# Side-chain edits in a minibinder against galactose-1-phosphate uridylyltransferase

An arginine set among alanines on a short helical stretch was the most distinctive residue of this site on galactose-1-phosphate uridylyltransferase from Actinomycetota. The binder, an 85-residue miniprotein, faced this helix and nearby loops and strands with its β-sheet. All structures and binding outcomes described here came from computational prediction, not from measurement.

Target sequence: MTRPNPSTPTAADEFGGGDTRVDPYLGTVVHVVGTRQARPNLPSSGCPFCPGGLEAPDPYDVRWFTNRWPAMHPDRCEVVLYTSEHDATFASLGVAGARKVIDLWTERFAALGARDDVDHVLVFENRGPEVGATIAHPHGQIYAYDHVPERPARLLAAGWRPEVDPGERCVVQHGGWRAWVPMASTFPVALTLAPLERVPDLTALDEQGRTDLANLLVDVLARLDRLYDTELPYMMWLNQRPTDGGDWPDAWLHVEIVSPWRSAGTSRFIAAAEVACDEFFNPVIPEVVAERLRELG

Starting binder: DGLEIIEKLVKYIKEKDHKKFMEYLKKNARTDWRPLEEGVYLGKVQLYYEKDGQNYLGRLFFSWDAKEKKVLNYVPSYIKLSPPR

Predicted complex (target, then binder):
């Protein structure tokens, strides 16, 4: 097949999708998204997410909308605004505010997952410029894949389940949910949050389960911001059952949170040796991080 | 053809015919193996195929209990690829 006629752009060209390649030696899947290279940097002033802004023209409490520069088509990339308050954090929302975010995440997971062309729904957040977030206003994103990506597939195939006893790496428990530092973290700061009883995804949480997750998120994200007495850059995502119509009796909902800071204001960057060898050097002892996070409650 | 291989592997898993699964896997695909825990291994099969004029990467991720000789979990994954440039 030849490339599209350049005199009339297609919808895929306009939305920057449709170029998926595989390294023939390593098997790595790469989605080439040329229009994202041309994506304008947003200024630090004139926030598009504040009420009256480009993406939020009207007042709101929580809001979702289709990403203007999507990585995947059609309608596979959404933005979730946690609050109208520019200077808030996820933790500052409190339990009631966090519940509204979780309820919206659940609504969007169900809606996107009901599509025949969606097999995996990734709810995630990048907070801070060091992890690629150019807009400070609190928000997350949702990507709807037409396949199950490799990392979630490997976790599912392995039958991932929470550690029975994380021991000294346990940080905190709220009702039926626990947070701990994983044993083999590739980031200096890392947390895994999971329900003690298996549920496959957000839609399977009852009201108490959603509230327990809200309590845990508010608590652990606040501890992260106390670690170095400033807002900690982080990446956070949810691992949920595939939406391919399968049964998935062993899928176990969990949240992963990581930060590149190895000390206040100092990031650990993935360096040539780690890229070249696909093996990581973590400069921070997981048990020590867990002890610090326990103290910051 | 790659699709047919993955679909048949999945069929044997659903039928719980783990002997036929492993015999068919060994004959028709190369598997990337890595350990998960004692006696349990993660396998990945990755095959190209064409369907309706579109190129795909078909993948099957699974765990194998070598002691009990059975598949514990599996995840099929099919991704559409771009035409060659």

Each variant was built on the running best and compared with it.

## 1. R34Q

The complex formed with the R34Q binder was predicted to be tighter than the starting complex. In the binder's first strand, R34 had lain against target R154, bringing positive charges together. The neutral glutamine hydrogen-bonded to R154 instead, and binder L42 shifted from target A158 to R154 and A157. Exchanging repulsion for a hydrogen bond probably explained the gain. The edit was carried forward.

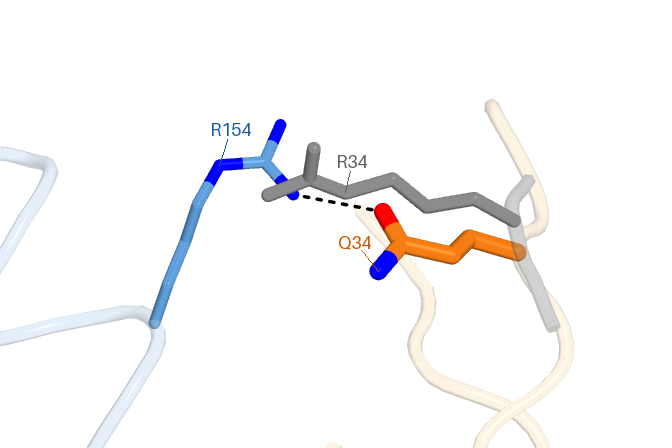
R34Q beside target R154, with the old side chain in gray, the new one in orange and the target in blue. Each close-up shows one of several predicted models, with close polar atoms joined by dashes; the text follows the consensus of the predictions, so the two can differ.

## 2. G2A and S77D

The G2A, S77D variant looked like a step backward in predicted binding. Binder position 2, in the first helix, made no lasting contact with the target before or after. In the fourth strand, D77 kept the serine's hydrogen bond to the backbone of target V148 and added packing against H147 and V148. Placing a charge against this loop may have been costly, although the edits were not tested separately.

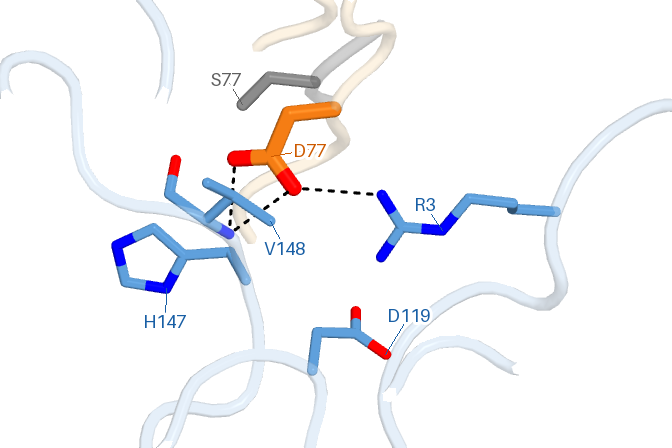
S77D with target R3, D119, H147 and V148.

## 3. Q34N, F62Y and L72H

With Q34N, F62Y and L72H, the complex was expected to be less stable. Binder N34 only grazed target R154, suggesting that the shorter amide could not reach far enough to hydrogen-bond. Binder residue 62 remained at the fringe of target A157, and residue 72 lost its marginal contact with target D250. The missing hydrogen bond was a plausible cause, but was not isolated.

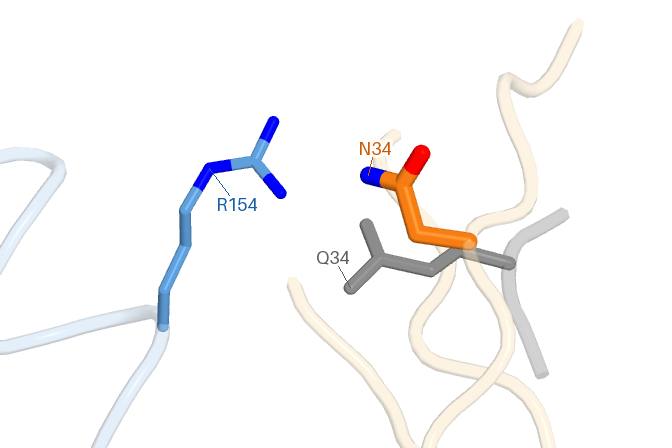
Q34N with target R154.

## 4. V75Y

The binder bearing V75Y was predicted to form a looser complex. From the binder's fourth strand, V75 had nestled among target V148, A153, L156, A157 and W248, a nonpolar patch well suited to valine. Tyrosine reached out to target P242 and D244, hydrogen-bonding to the latter, but gave up A153 and A157. The ring was probably too long to sit against the helix as valine did, and the new contacts did not compensate.

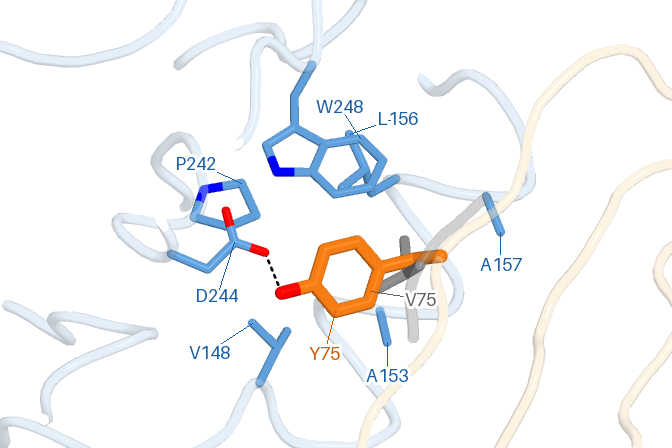
V75Y with target V148, A153, L156, A157, P242, D244 and W248.

## 5. S77H and Y78T

The S77H, Y78T variant looked like a large setback in modelled binding. Binder H77 retained the hydrogen bond to the backbone of target V148 and also packed against that residue. Its neighbour at position 78 only brushed target D146 and H147, whether tyrosine or threonine. These contacts did not explain so large a loss.

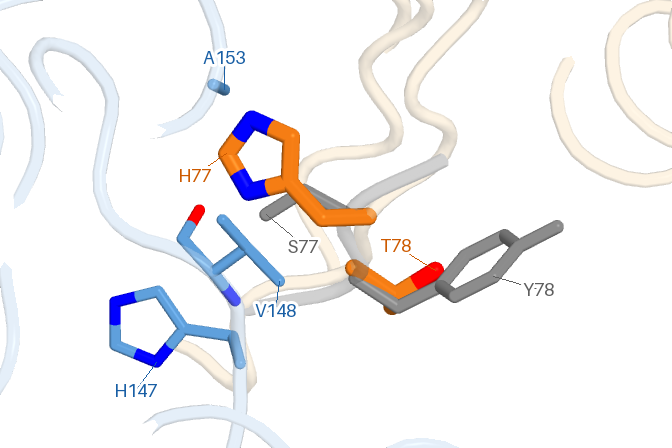
S77H and Y78T with target H147, V148 and A153.

## 6. S77Q, I79L and L81F

Given S77Q, I79L and L81F, the complex was expected to be far less stable. Binder Q77 still bonded to the target V148 backbone and now leaned on H147. Binder L79 kept the isoleucine's contacts with target V29 and H147, while F81 pressed more fully on target T20 and V22.

Elsewhere, binder R59 moved its hydrogen bond from the backbone of target V148 to that of G27, and binder S82 lost its packing on target D19 and a hydrogen bond to T20. The added bulk may have unsettled this end of the interface. Every replacement of S77 was larger and appeared in a poorer variant, though always alongside other edits.

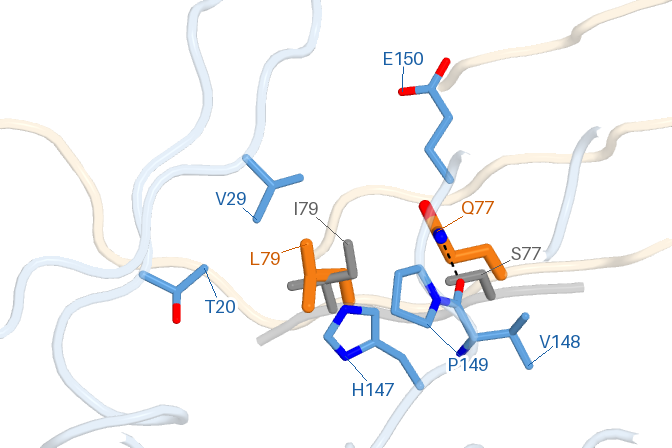
I79L and S77Q with target T20, V29, H147, V148, P149 and E150.

## 7. N73Q

The complex formed with the N73Q binder was predicted to be about as tight as that of the running best. In the binder's fourth strand, N73 had rested on target A157. The longer glutamine kept that contact and extended to G159, just past the helix, apparently to little effect. The edit was not retained at this stage.

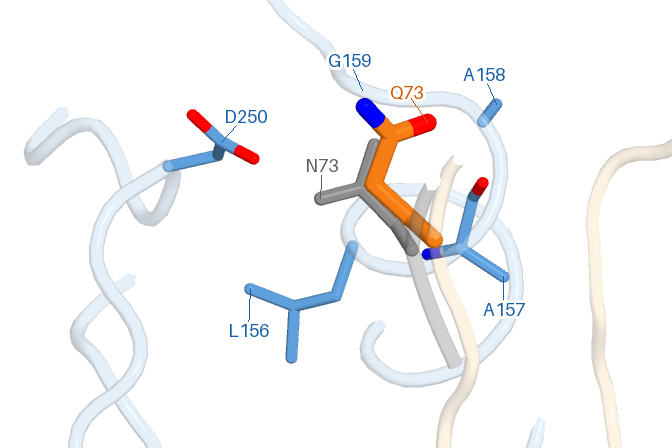
N73Q with target L156, A157, A158, G159 and D250.

## 8. Q46G and R85Q

The Q46G, R85Q variant looked like an improvement in predicted binding. Binder Q46, in the second strand, had only skimmed target G27, and the C-terminal R85 had sat near the similarly charged target R21. Neither new residue made a persistent target contact. Relief of repulsion may have helped, but the glycine's contribution could not be separated. Both edits were carried forward.

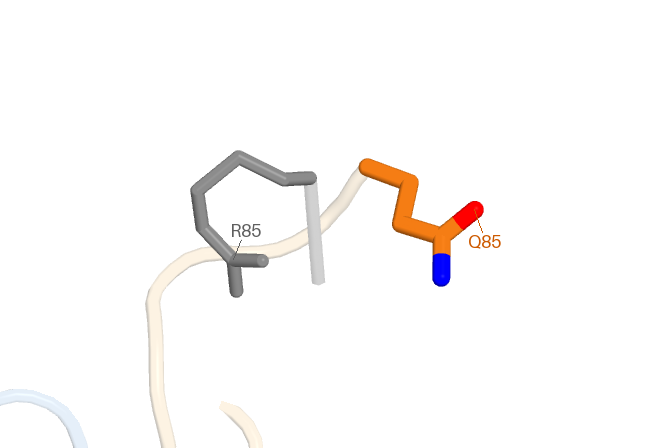
R85Q, with the old binder laid onto the new pose and no target residue close enough to be drawn.

## 9. L42M and S82D

With L42M and S82D, the complex was expected to be less stable. In the binder's second strand, M42 kept the leucine's contacts with target R154 and A157 and added A158. In the binder's tail, S82 had packed on target D19 and formed a backbone-to-backbone hydrogen bond with T20. Aspartate lost both interactions and placed a negative charge near D19, making it the likelier, though unconfirmed, source of the decline.

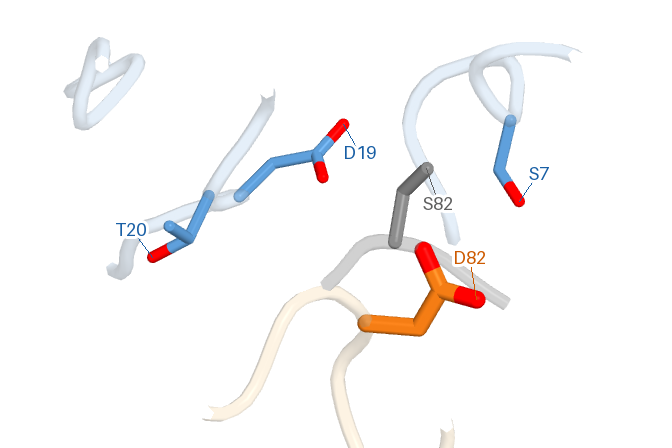
S82D with target S7, D19 and T20.

## 10. F61L and Y78R

The binder bearing F61L and Y78R was predicted to form a looser complex. From the third strand, binder F61 had covered target E150, A153 and R154, whereas leucine no longer reached E150. Binder R78 stayed peripheral to target D146 and H147, and the adjacent S77 lost its hydrogen bond to the target V148 backbone. A broad ring may have covered the helix better, although either edit could have been responsible.

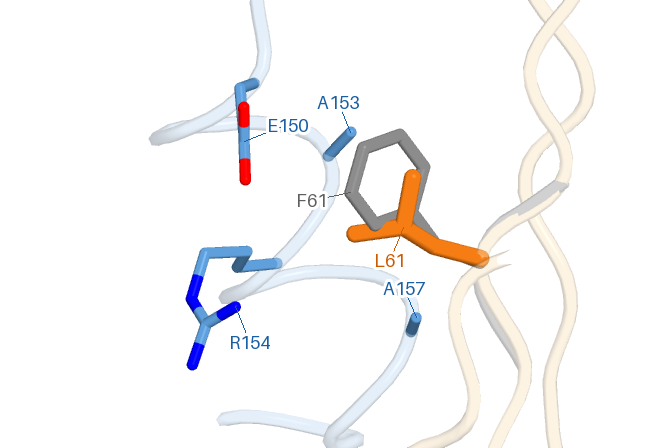
F61L with target E150, A153, R154 and A157.

## 11. L42Q

The L42Q variant looked like a step backward in modelled binding. Binder L42 had packed on target R154 and A157. Glutamine hydrogen-bonded to both the side chain and backbone of R154 but left A157. Binder Q34 also lost its own bond to R154, and binder L81 came away from target T20. The new amide seemed to compete with Q34 while sacrificing nonpolar contact.

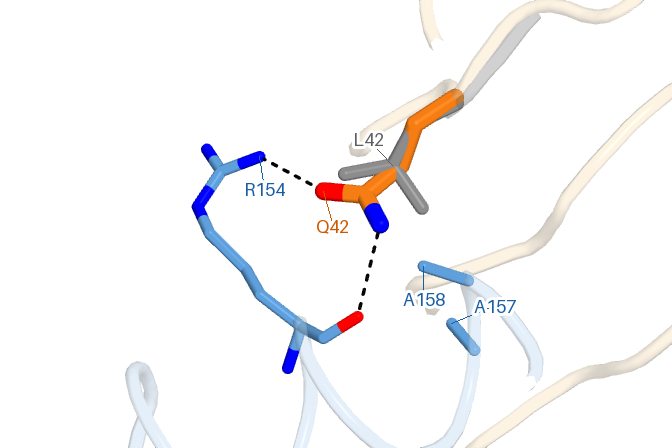
L42Q with target R154, A157 and A158.

## 12. V75W and S82Q

Given V75W and S82Q, the complex was expected to be far less stable. No reliable bound arrangement emerged, so the new contacts could not be assessed. The edits replaced the binder's valine in the nonpolar patch around target L156 and its serine beside target D19 and T20. Crowding by tryptophan would be consistent with the tyrosine result, but S82Q may also have contributed.

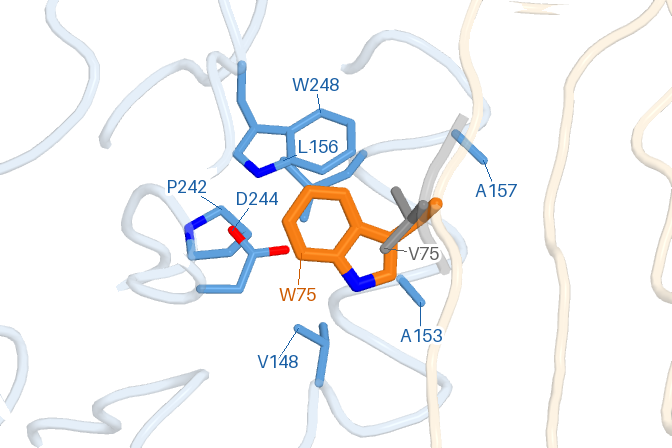
V75W with target V148, A153, L156, A157, P242, D244 and W248.

## 13. S63E

The complex formed with the S63E binder was predicted to be much looser. In the binder's third strand, S63 had hydrogen-bonded to the backbone of target A157, near the end of the helix. Glutamate lost this bond and made only glancing contact with A157, A158 and G159. The serine probably donated its bond to an exposed carbonyl, which a carboxylate cannot do, and helix C-termini generally disfavor negative charge.

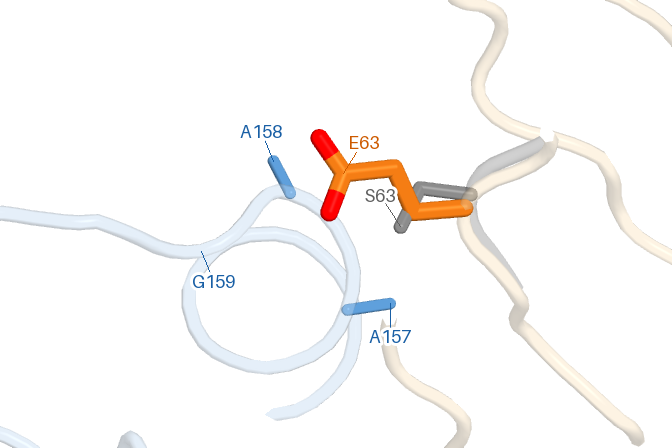
S63E with target A157, A158 and G159.

## 14. Y56R, N73Q and P84R

The Y56R, N73Q, P84R variant looked like an improvement in predicted binding. Binder position 56 had no sustained target contact in either form. Binder Q73 rested on target A157 and this time hydrogen-bonded to D250. Whereas P84 had stayed clear of the target, binder R84 packed against target R21 despite their shared charge. Binder Q85 also settled on R21 and bonded to the backbone of target V22.

Because N73Q alone had been neutral in an earlier background, the more engaged tail may have mattered, but no single edit could be credited. All three were carried forward.

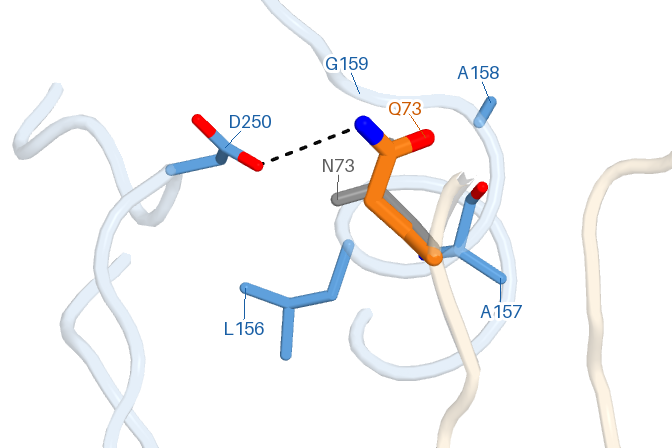
N73Q with target L156, A157, A158, G159 and D250.

## 15. V75Y and Q85R

With V75Y and Q85R, the complex was expected to be far less stable. Binder Y75 again reached target P242 and D244, now leaving L156 as well as A153 and A157. Binder R85 formed a salt bridge with target D19, but sat near the positive R21 and lost the glutamine's bond to V22. Binder R84 left R21, and binder R59 lost its bond to the target V148 backbone. V75Y had been unfavorable alone, and the rearranged tail may have deepened the loss.

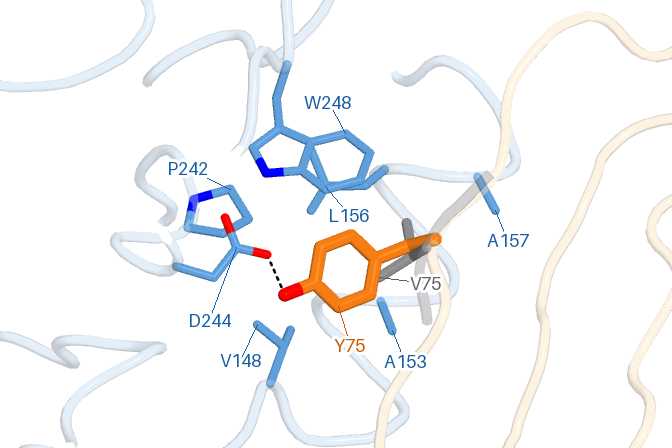
V75Y with target V148, A153, L156, A157, P242, D244 and W248.

## 16. Q73D and R84L

The binder bearing Q73D and R84L was predicted to form a looser complex. Binder D73 still rested on target A157, but faced D250 with a like charge instead of a hydrogen bond. Binder L84 kept only a faint contact with target R21. Either the repulsion or the lost packing could have accounted for the result.

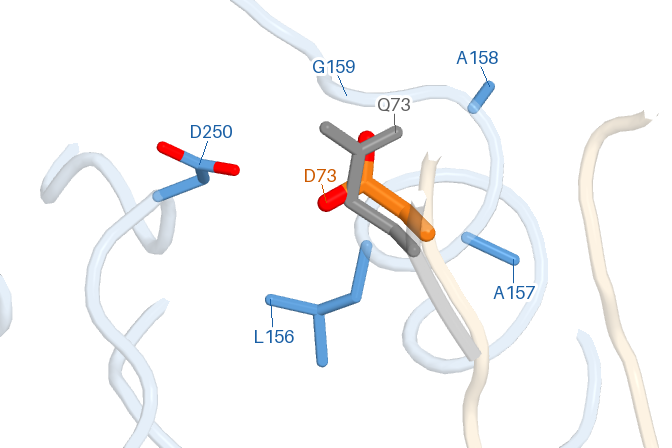
Q73D with target L156, A157, A158, G159 and D250.

## The resulting design and what the target favored

Variant 14 was the best overall, carrying R34Q, Q46G, Y56R, N73Q, P84R and R85Q. It was predicted to bind far better than the starting design, with a confidently modelled interface.

Final binder: DGLEIIEKLVKYIKEKDHKKFMEYLKKNARTDWQPLEEGVYLGKVGLYYEKDGQNRLGRLFFSWDAKEKKVLQYVPSYIKLSPRQ

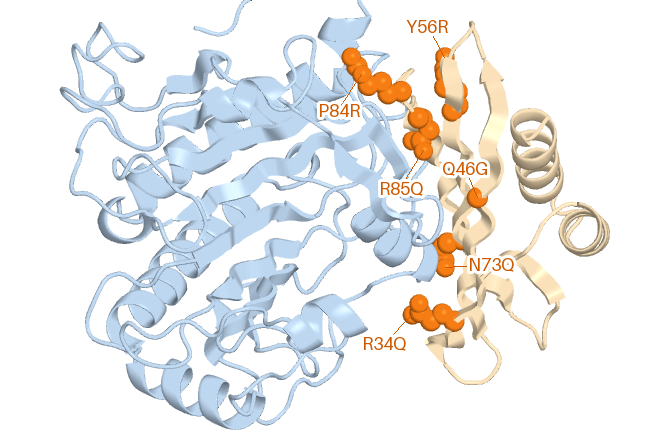
The final complex, with the target in pale blue, the binder in pale orange and side chains that differ from the start as orange spheres.

At the centre, the predictions favored a compact nonpolar residue, binder V75, among target V148, A153, L156, A157 and W248. Beside it, they favored leucine at binder position 42 and, less certainly, phenylalanine at 61 against the target helix. Binder K44 and R59, never edited, formed salt bridges with target E150.

Small hydroxyl side chains were preferred against the target backbone, clearly for binder S63 at A157 and more tentatively for S77 at V148. Glutamine at binder position 34 offered target R154 a neutral partner with enough reach. At binder position 73, glutamine could reach target D250, although it brought no predicted gain alone. In the binder's tail, the favored combination of S82, R84 and Q85 lay along target D19 to V22.

The predictions argued against large aromatics at binder position 75, glutamate at 63, glutamine at 42 and, on evidence from combined edits, aspartates facing target D19 or D250. Like charges were not always prohibitive, since binder K44 stayed near target R154 and binder R84 near target R21. New hydrogen bonds or salt bridges generally brought no predicted benefit when they displaced established packing.